# Designing a minibinder for an Actinomycetota phosphatase-domain protein

The target is a tyrosine specific protein phosphatases domain-containing protein from an Actinomycetota bacterium.

Target sequence: MNYLKNAINEASYYYMYAYEHLCGVPSADEILDGVFIGDVVAGNDVKFLQQNHITYVINVSNIIYPRNQAMIINKGIRIKNVSVRDLPEDHDLLFRYIPELIESIRDERKNGKILVNCFAGRQRSAAIVACFLYKYVIISENQILTDFSMKPWIDNIINFIQSKRPVCFTPVANFYDMITRYVKENEDKKLGELEHVKEEKTEQKLI

Starting binder sequence: MTEKNKKILKEFKKEFDKKYFSLVNRVEEADDDDIDDELYDEIQELKDQIQKFLLKNGIVKSEEELKKIV

The predicted pose of the binder on its target:
């Protein structure tokens, strides 16, 4: 990382700090028990993290503040840094990270609390939490989403996140297609698994 | 949001938005190995101006508190 990038990252922190303070937008919101979405200020505020008993931070802001991260790690809080931009070119990159990230949220949530942050806490972090809600919170083993039912389900998840943190997915959901791709791929996998179990059961019955 | 904060936000956006986003774009356009001390100085000036704005408007109580932010 070059010295110009370091300089603009520092200015960006103070810009966001001022803007969120003046707008009255919280730096973070708890979306469900033990899972927070936040901006870069929340992700780098050791006092905030400790006060909310956050034990794990997923930083997807494409920005690292080494001093703040060192202080946070010194307090026993784990950080996962994921370099993804809020640009269409990075939608496939975020998609590839989703299984690892949402699994880590599921696992870390057993004994702690998780903050997922990006720069503004509106798009990348919200998209990750949306996929987590779909996969691990709202799942029914016997429920298969069709191409026509998938959109209402995704929209309901987005609306739920927005009910807790209204700035999420505004003015539009930049990662909507990435979320849809993840849901579609996982639903196709569920259908294939059900067909495999059905074939095994039929073969055993013939024996 | 208070009427005071609405006025302060309007002043903040008027003073900083154009310059901030311009500098972000110029850094994104720069090569990783570029040396551009004028750009660096412009960025540092913007940072200093935002920090002074935070103090002036009581968003941050002291320069000591300001250093704790980043």
């Amino acid at each position: 990382m070059n010295y110009l990038k370091n300089a603009i990252n520092e200015a960006s922190y103070y810009y966001m700090y001022a803007y969120e303070h003046l707008c009255g937008v919280p730096s973070a919101d708890e979306i469900l028990d033990g899972v927070f979405i936040g901006d870069v200020v929340a992700g780098n505020d050791v006092k905030f993290l400790q006060q909310n008993h956050i034990t794990y931070v997923i930083n997807v802001s494409n920005i690292i503040y080494p001093r703040n991260q060192a202080m946070i790690i010194n307090k026993g809080i784990r950080i996962k840094n994921v370099s993804v931009r809020d640009l269409p070119e990075d939608h496939d990159l975020l998609f590839r990270y989703i299984p690892e990230l949402i699994e880590s949220i599921r696992d870390e949530r057993k004994n702690g609390k998780i903050l997922v942050n990006c720069f503004a806490g509106r798009q990348r972090s919200a998209a990750i939490v949306a996929c987590f809600l779909y996969k691990y919170v709202i799942i029914s083993e016997n429920q298969i989403l069709t191409d026509f039912s998938m959109k209402p389900w995704i929209d309901n998840i987005i609306n739920f996140i927005q009910s807790k943190r209204p700035v999420c997915f505004t003015p539009v959901a930049n990662f909507y297609d990435m979320i849809t791709r993840y849901v579609k791929e996982n639903e196709d996998k569920k259908l294939g698994e059900l067909e495999h179990v059905k074939e095994e059961k039929t073969e055993q019955k013939l024996i | 949001m208070t009427e005071k904060n609405k006025k302060i936000l309007k002043e903040f956006k008027k003073e900083f938005d154009k310059k901030y986003f311009s500098l972000v774009n110029r850094v994104e356009e720069a090569d990783d190995d570029d040396i551009d001390d004028e750009l660096y100085d412009e960025i540092q000036e913007l940072k200093d101006q935002i920090q002074k704005f935070l103090l002036k408007n009581g968003i941050v109580k002291s320069e000591e508190e300001l250093k704790k932010i980043v």

All structures and binding outcomes here are computed predictions, not measurements.

## Design 1: D37M

What happens when methionine replaces D37 in the binder's second helix?

Result: Predicted affinity is about unchanged. D37 hydrogen-bonds to target Y3, whereas methionine only grazes it, so that bond appears dispensable. The starting design remains the running best.

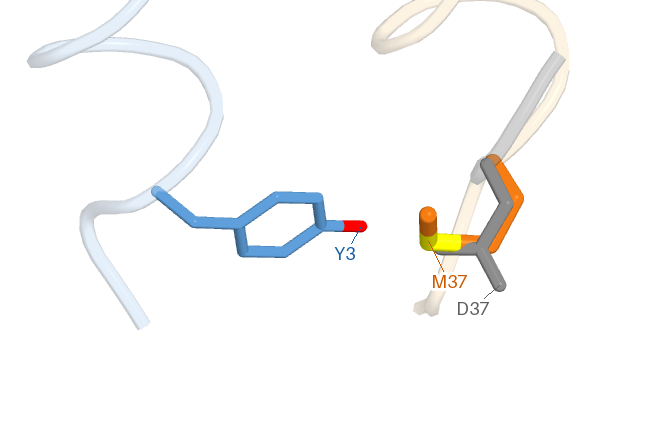
D37M beside target Y3, with the old side chain gray, the new one orange and the target residue blue. Here and below, any dashes link polar atoms that lie close in one sampled model; the text counts only contacts that most of the models share.

## Design 2: D31N

Does it matter if binder loop residue D31 loses its charge?

Result: Predicted affinity holds steady. Both aspartate and asparagine make only marginal contact with target N2, leaving little to gain or lose. D31 stays.

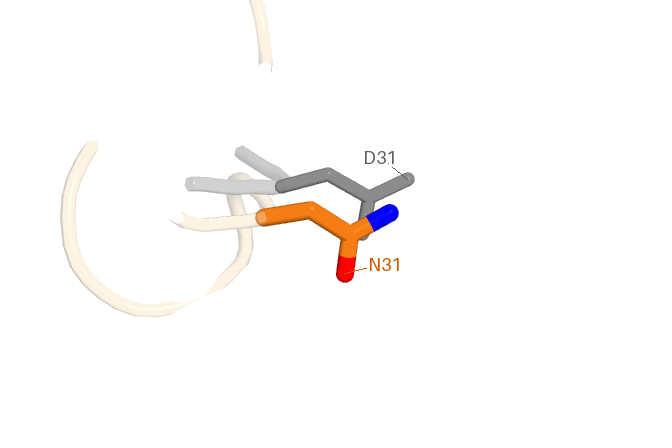
D31N, with no target residue near enough to be drawn.

## Design 3: I69V

How does a smaller side chain fare in the binder's third helix?

Result: There is no clear change in predicted affinity. I69 touches target Y13, Y14 and Y17 and makes a backbone hydrogen bond to Y13. Valine keeps only the packing against Y13; the contacts do not explain why this costs so little. I69 stays.

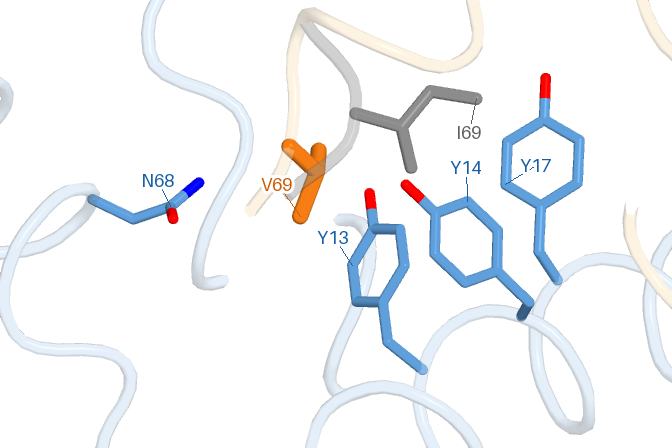
I69V with target Y13, Y14, Y17 and N68.

## Design 4: I43R

What does arginine do at position 43 in the binder's second helix?

Result: Predicted affinity falls sharply. I43 rests against nonpolar target A7 and I8. Arginine keeps these contacts, reaches target L4 and hydrogen-bonds to its backbone, but binder D36 and D37 lose their bonds to target Y3, and binder L39 leaves L4. A long, charged side chain probably suits this hydrophobic patch poorly. I43 stays.

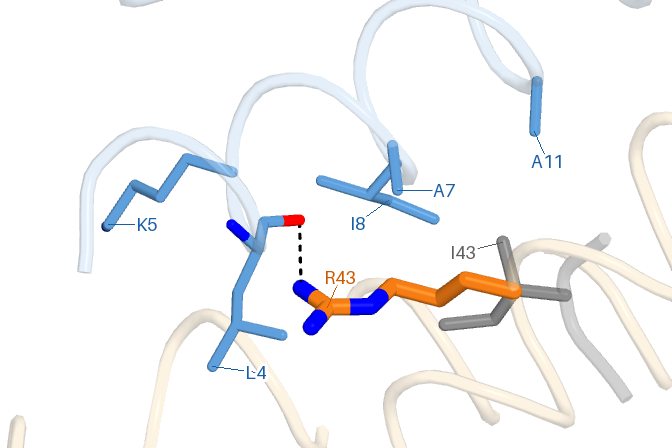
I43R with target L4, K5, A7, I8 and A11.

## Design 5: I50W

What follows from placing tryptophan at position 50 in the same helix?

Result: Predicted affinity falls. I50 lies against target Y14 and Y15, and tryptophan adds A11. However, binder F21 loses target Y15, and binder I69 loses its bond to target Y13. The bulky ring may disturb the surrounding fit, and it is not kept.

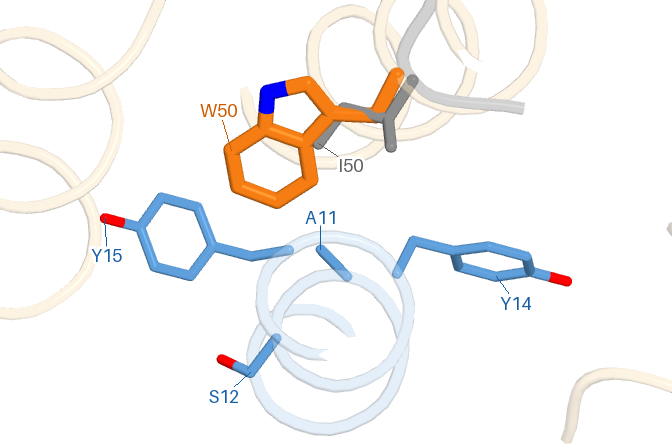
I50W with target A11, S12, Y14 and Y15.

## Design 6: L54F

How does phenylalanine compare with L54, further along the binder's second helix?

Result: The replacement lowers predicted affinity. Both residues touch target Y14, Y17 and A18, but other contacts shift. Binder F12 trades target L22 for Y19, and binder V60 loses target Y17. Despite gains elsewhere, the larger, rigid ring may crowd this site. L54 stays.

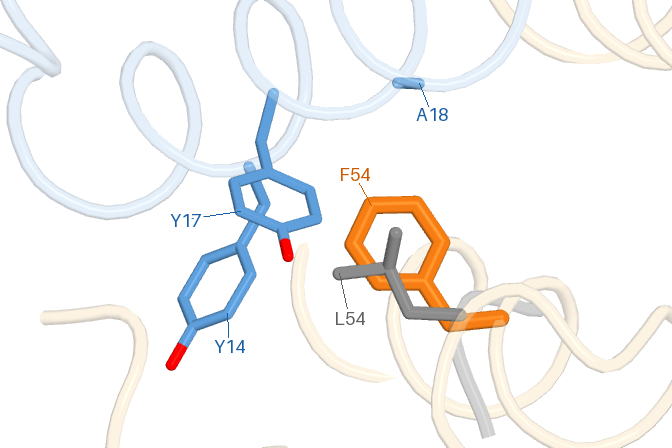
L54F with target Y14, Y17 and A18.

## Design 7: V60I

What is the effect of one extra carbon at binder loop position 60?

Result: Predicted affinity stays about level. Isoleucine meets target Y17 just as valine does. Binder L66 takes over a Y17 contact from binder I59, and two hydrogen bonds to target Y14 disappear without an evident penalty. V60 stays.

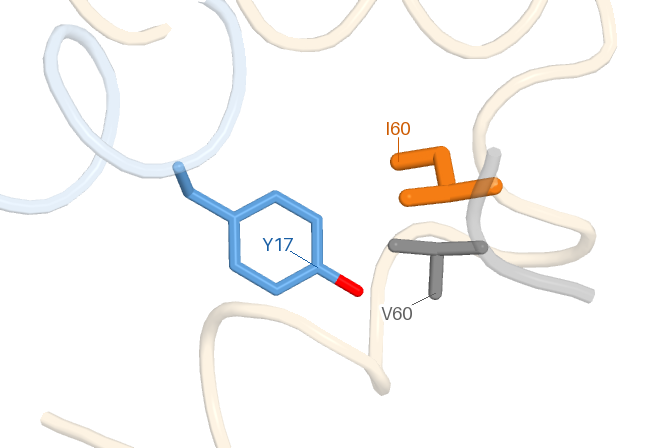
V60I with target Y17.

## Design 8: L54Q

What if binder position 54 becomes polar?

Result: Little changes in predicted affinity. Glutamine keeps leucine's contact with target A18 and exchanges packing against Y14 and Y17 for a hydrogen bond to the Y14 backbone. Considered alongside L54F, this suggests that the site tolerates flexible polarity better than aromatic bulk. The starting design is still the running best.

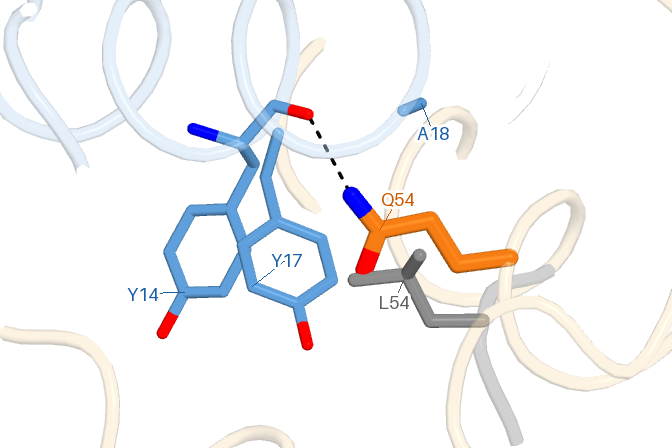
L54Q with target Y14, Y17 and A18.

## Design 9: Y20H

How does histidine perform in place of Y20 in the binder's first helix?

Result: Predicted affinity rises. Like tyrosine, histidine hydrogen-bonds to target S12 and sits against S12 and Y15. Binder F12 gains target Y19, while binder F21 loses Y15. The smaller polar ring may fit more comfortably, though the contacts alone do not explain the gain. Y20H is carried forward as the running best.

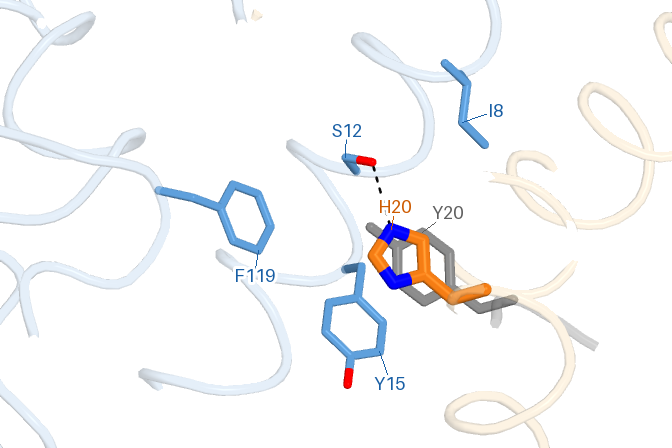
Y20H with target I8, S12, Y15 and F119.

## Design 10: V70I

With H20 in place, what does isoleucine do at the binder's C-terminus?

Result: Predicted affinity neither rises nor falls appreciably. V70 touches target Y13, Y14 and Y65, while isoleucine touches only Y14. The chain end may be mobile enough that these contacts matter little. V70 stays.

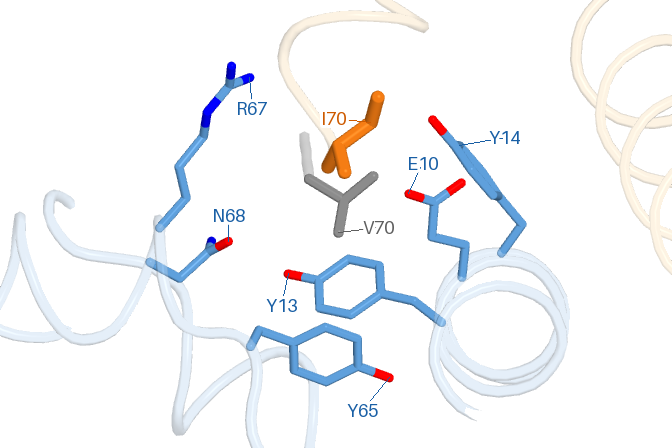
V70I with target E10, Y13, Y14, Y65, R67 and N68.

## Design 11: F12W

What comes of enlarging the ring at position 12 in the binder's first helix?

Result: Predicted affinity is much the same. Tryptophan covers the same target residues as phenylalanine: Y15, A18, Y19 and L22. Binder F21 and F53 gain contacts, while binder L9 and K13 lose target Y19, so the changes may cancel. F12 stays.

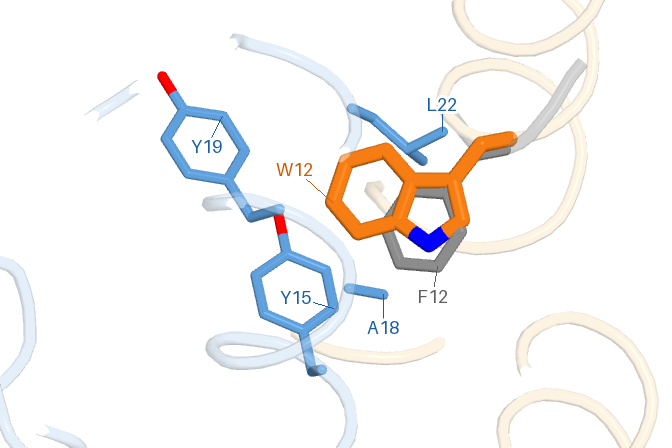
F12W with target Y15, A18, Y19 and L22.

## Design 12: I69L

Does moving the side-chain branch at binder position 69 make a difference?

Result: This design shows a rise in predicted affinity. Leucine retains isoleucine's contacts with target Y13, Y14 and Y17, while the backbone hydrogen bond switches from target Y13 to N68. Unlike isoleucine and valine, leucine has no branch next to the backbone, which may help this helix end settle against the tyrosines. Y20H+I69L becomes the running best.

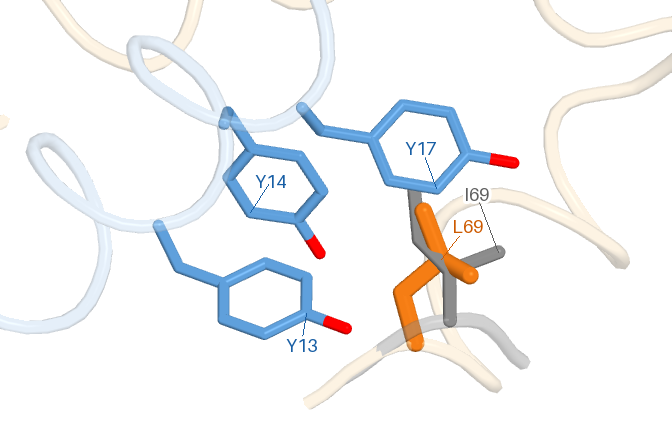
I69L with target Y13, Y14 and Y17.

## Design 13: A30V

What does valine do at binder loop position 30?

Result: Predicted affinity hardly moves. Alanine only brushes target L4, whereas valine makes fuller contact, and binder D31 and D34 gain backbone hydrogen bonds to target N2. These additions lie at the interface's edge, where they may be worth little. A30 stays.

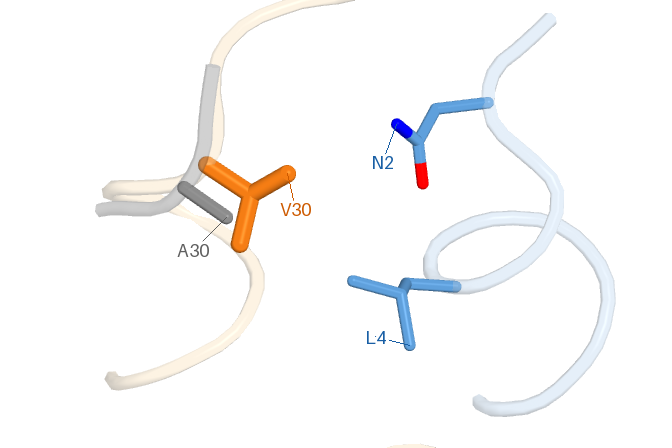
A30V with target N2 and L4.

## Design 14: L69M

How does methionine compare with leucine at binder position 69?

Result: The two are about equal in predicted affinity. Methionine preserves the packing against target Y13, Y14 and Y17 and the backbone bond to N68. It too is hydrophobic and unbranched near the backbone, consistent with the inference from I69L. L69 stays.

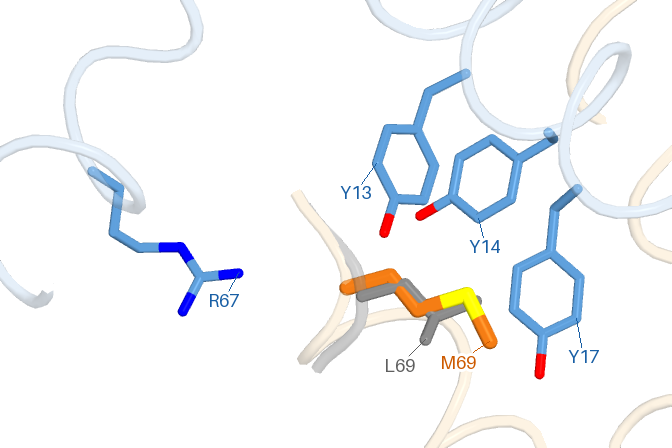
L69M with target Y13, Y14, Y17 and R67.

## Design 15: I43E

What happens with a negative charge at binder position 43?

Result: Predicted affinity falls. Glutamate keeps isoleucine's contact with target I8, trades A7 for A11 and hydrogen-bonds to the E10 and A11 backbone, but sits near the like-charged E10. Binder H20 loses its bond to target S12, and binder V24 and V27 lose hydrophobic contacts. Since both charges fare poorly, this position probably needs a nonpolar residue. I43 stays.

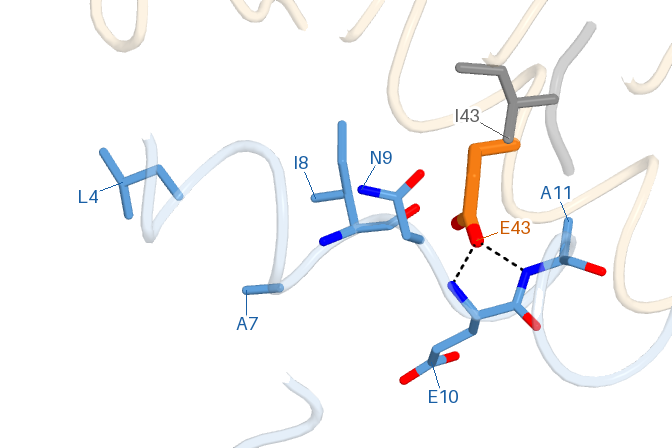
I43E with target L4, A7, I8, N9, E10 and A11.

## Design 16: D32E

Does a longer acidic side chain matter at binder loop position 32?

Result: No real shift in predicted affinity follows. Aspartate scarcely reaches target N2, while glutamate lies against it and makes a backbone hydrogen bond. As with A30V, added contact here seems to count for little. D32 stays.

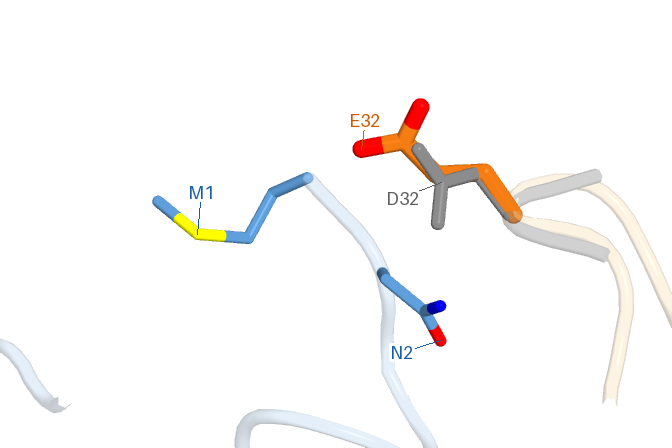
D32E with target M1 and N2.

## Design 17: L66M

What is the effect of methionine at position 66 in the binder's third helix?

Result: Predicted affinity remains about where it was. Both leucine and methionine rest against target Y14 and make a backbone hydrogen bond to it, so they appear interchangeable. L66 stays.

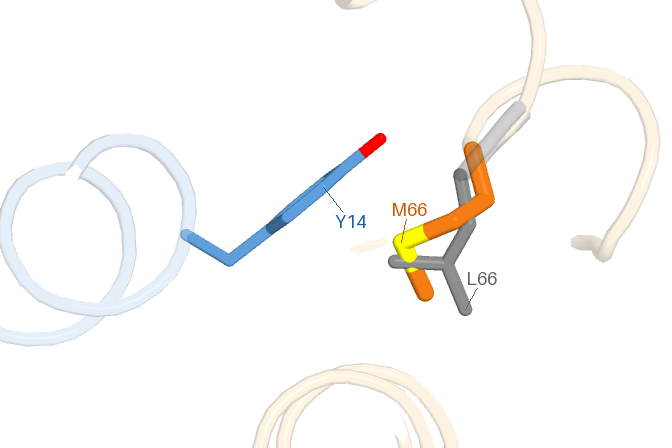
L66M with target Y14.

## The overall best design

The best design is Y20H+I69L. Its predicted affinity is far above that of the starting binder, and its interface is modelled with confidence.

Final binder sequence: MTEKNKKILKEFKKEFDKKHFSLVNRVEEADDDDIDDELYDEIQELKDQIQKFLLKNGIVKSEEELKKLV

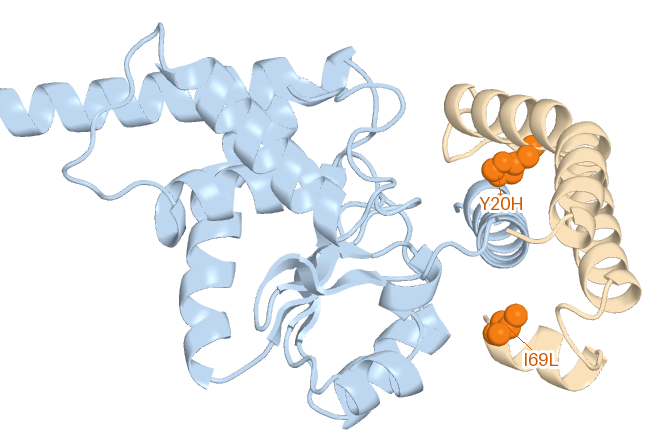
The final complex, with the target pale blue, the binder pale orange and the Y20H+I69L side chains as orange spheres.

## What this target wants from a binder

The predictions favor hydrophobic coverage of the target's tyrosine-rich N-terminal helical stretch. Binder V24, V27, L39, Y40 and I43 cover target Y3, L4, A7 and I8. Binder I50, L54, L66 and L69 gather around target Y14, while binder L9, F12 and I59 cover the region from target Y15 to C23. Binder D17 hydrogen-bonds to target Y15, and binder K47 forms a salt bridge with target E10, though neither binder position is tested by replacement.

At binder position 20, the predictions prefer histidine to tyrosine beside target S12. At binder position 69, they favor leucine or methionine against target Y13, Y14 and Y17. Binder position 43 does best with nonpolar isoleucine, and positions 50 and 54 with medium-sized side chains, including glutamine at 54.

The predictions argue against either charge at binder position 43, tryptophan at 50 and phenylalanine at 54. Extra contacts near target N2 and L4 from the binder's loop bring no clear predicted benefit, and a new hydrogen bond does not appear to compensate for disrupting the hydrophobic fit.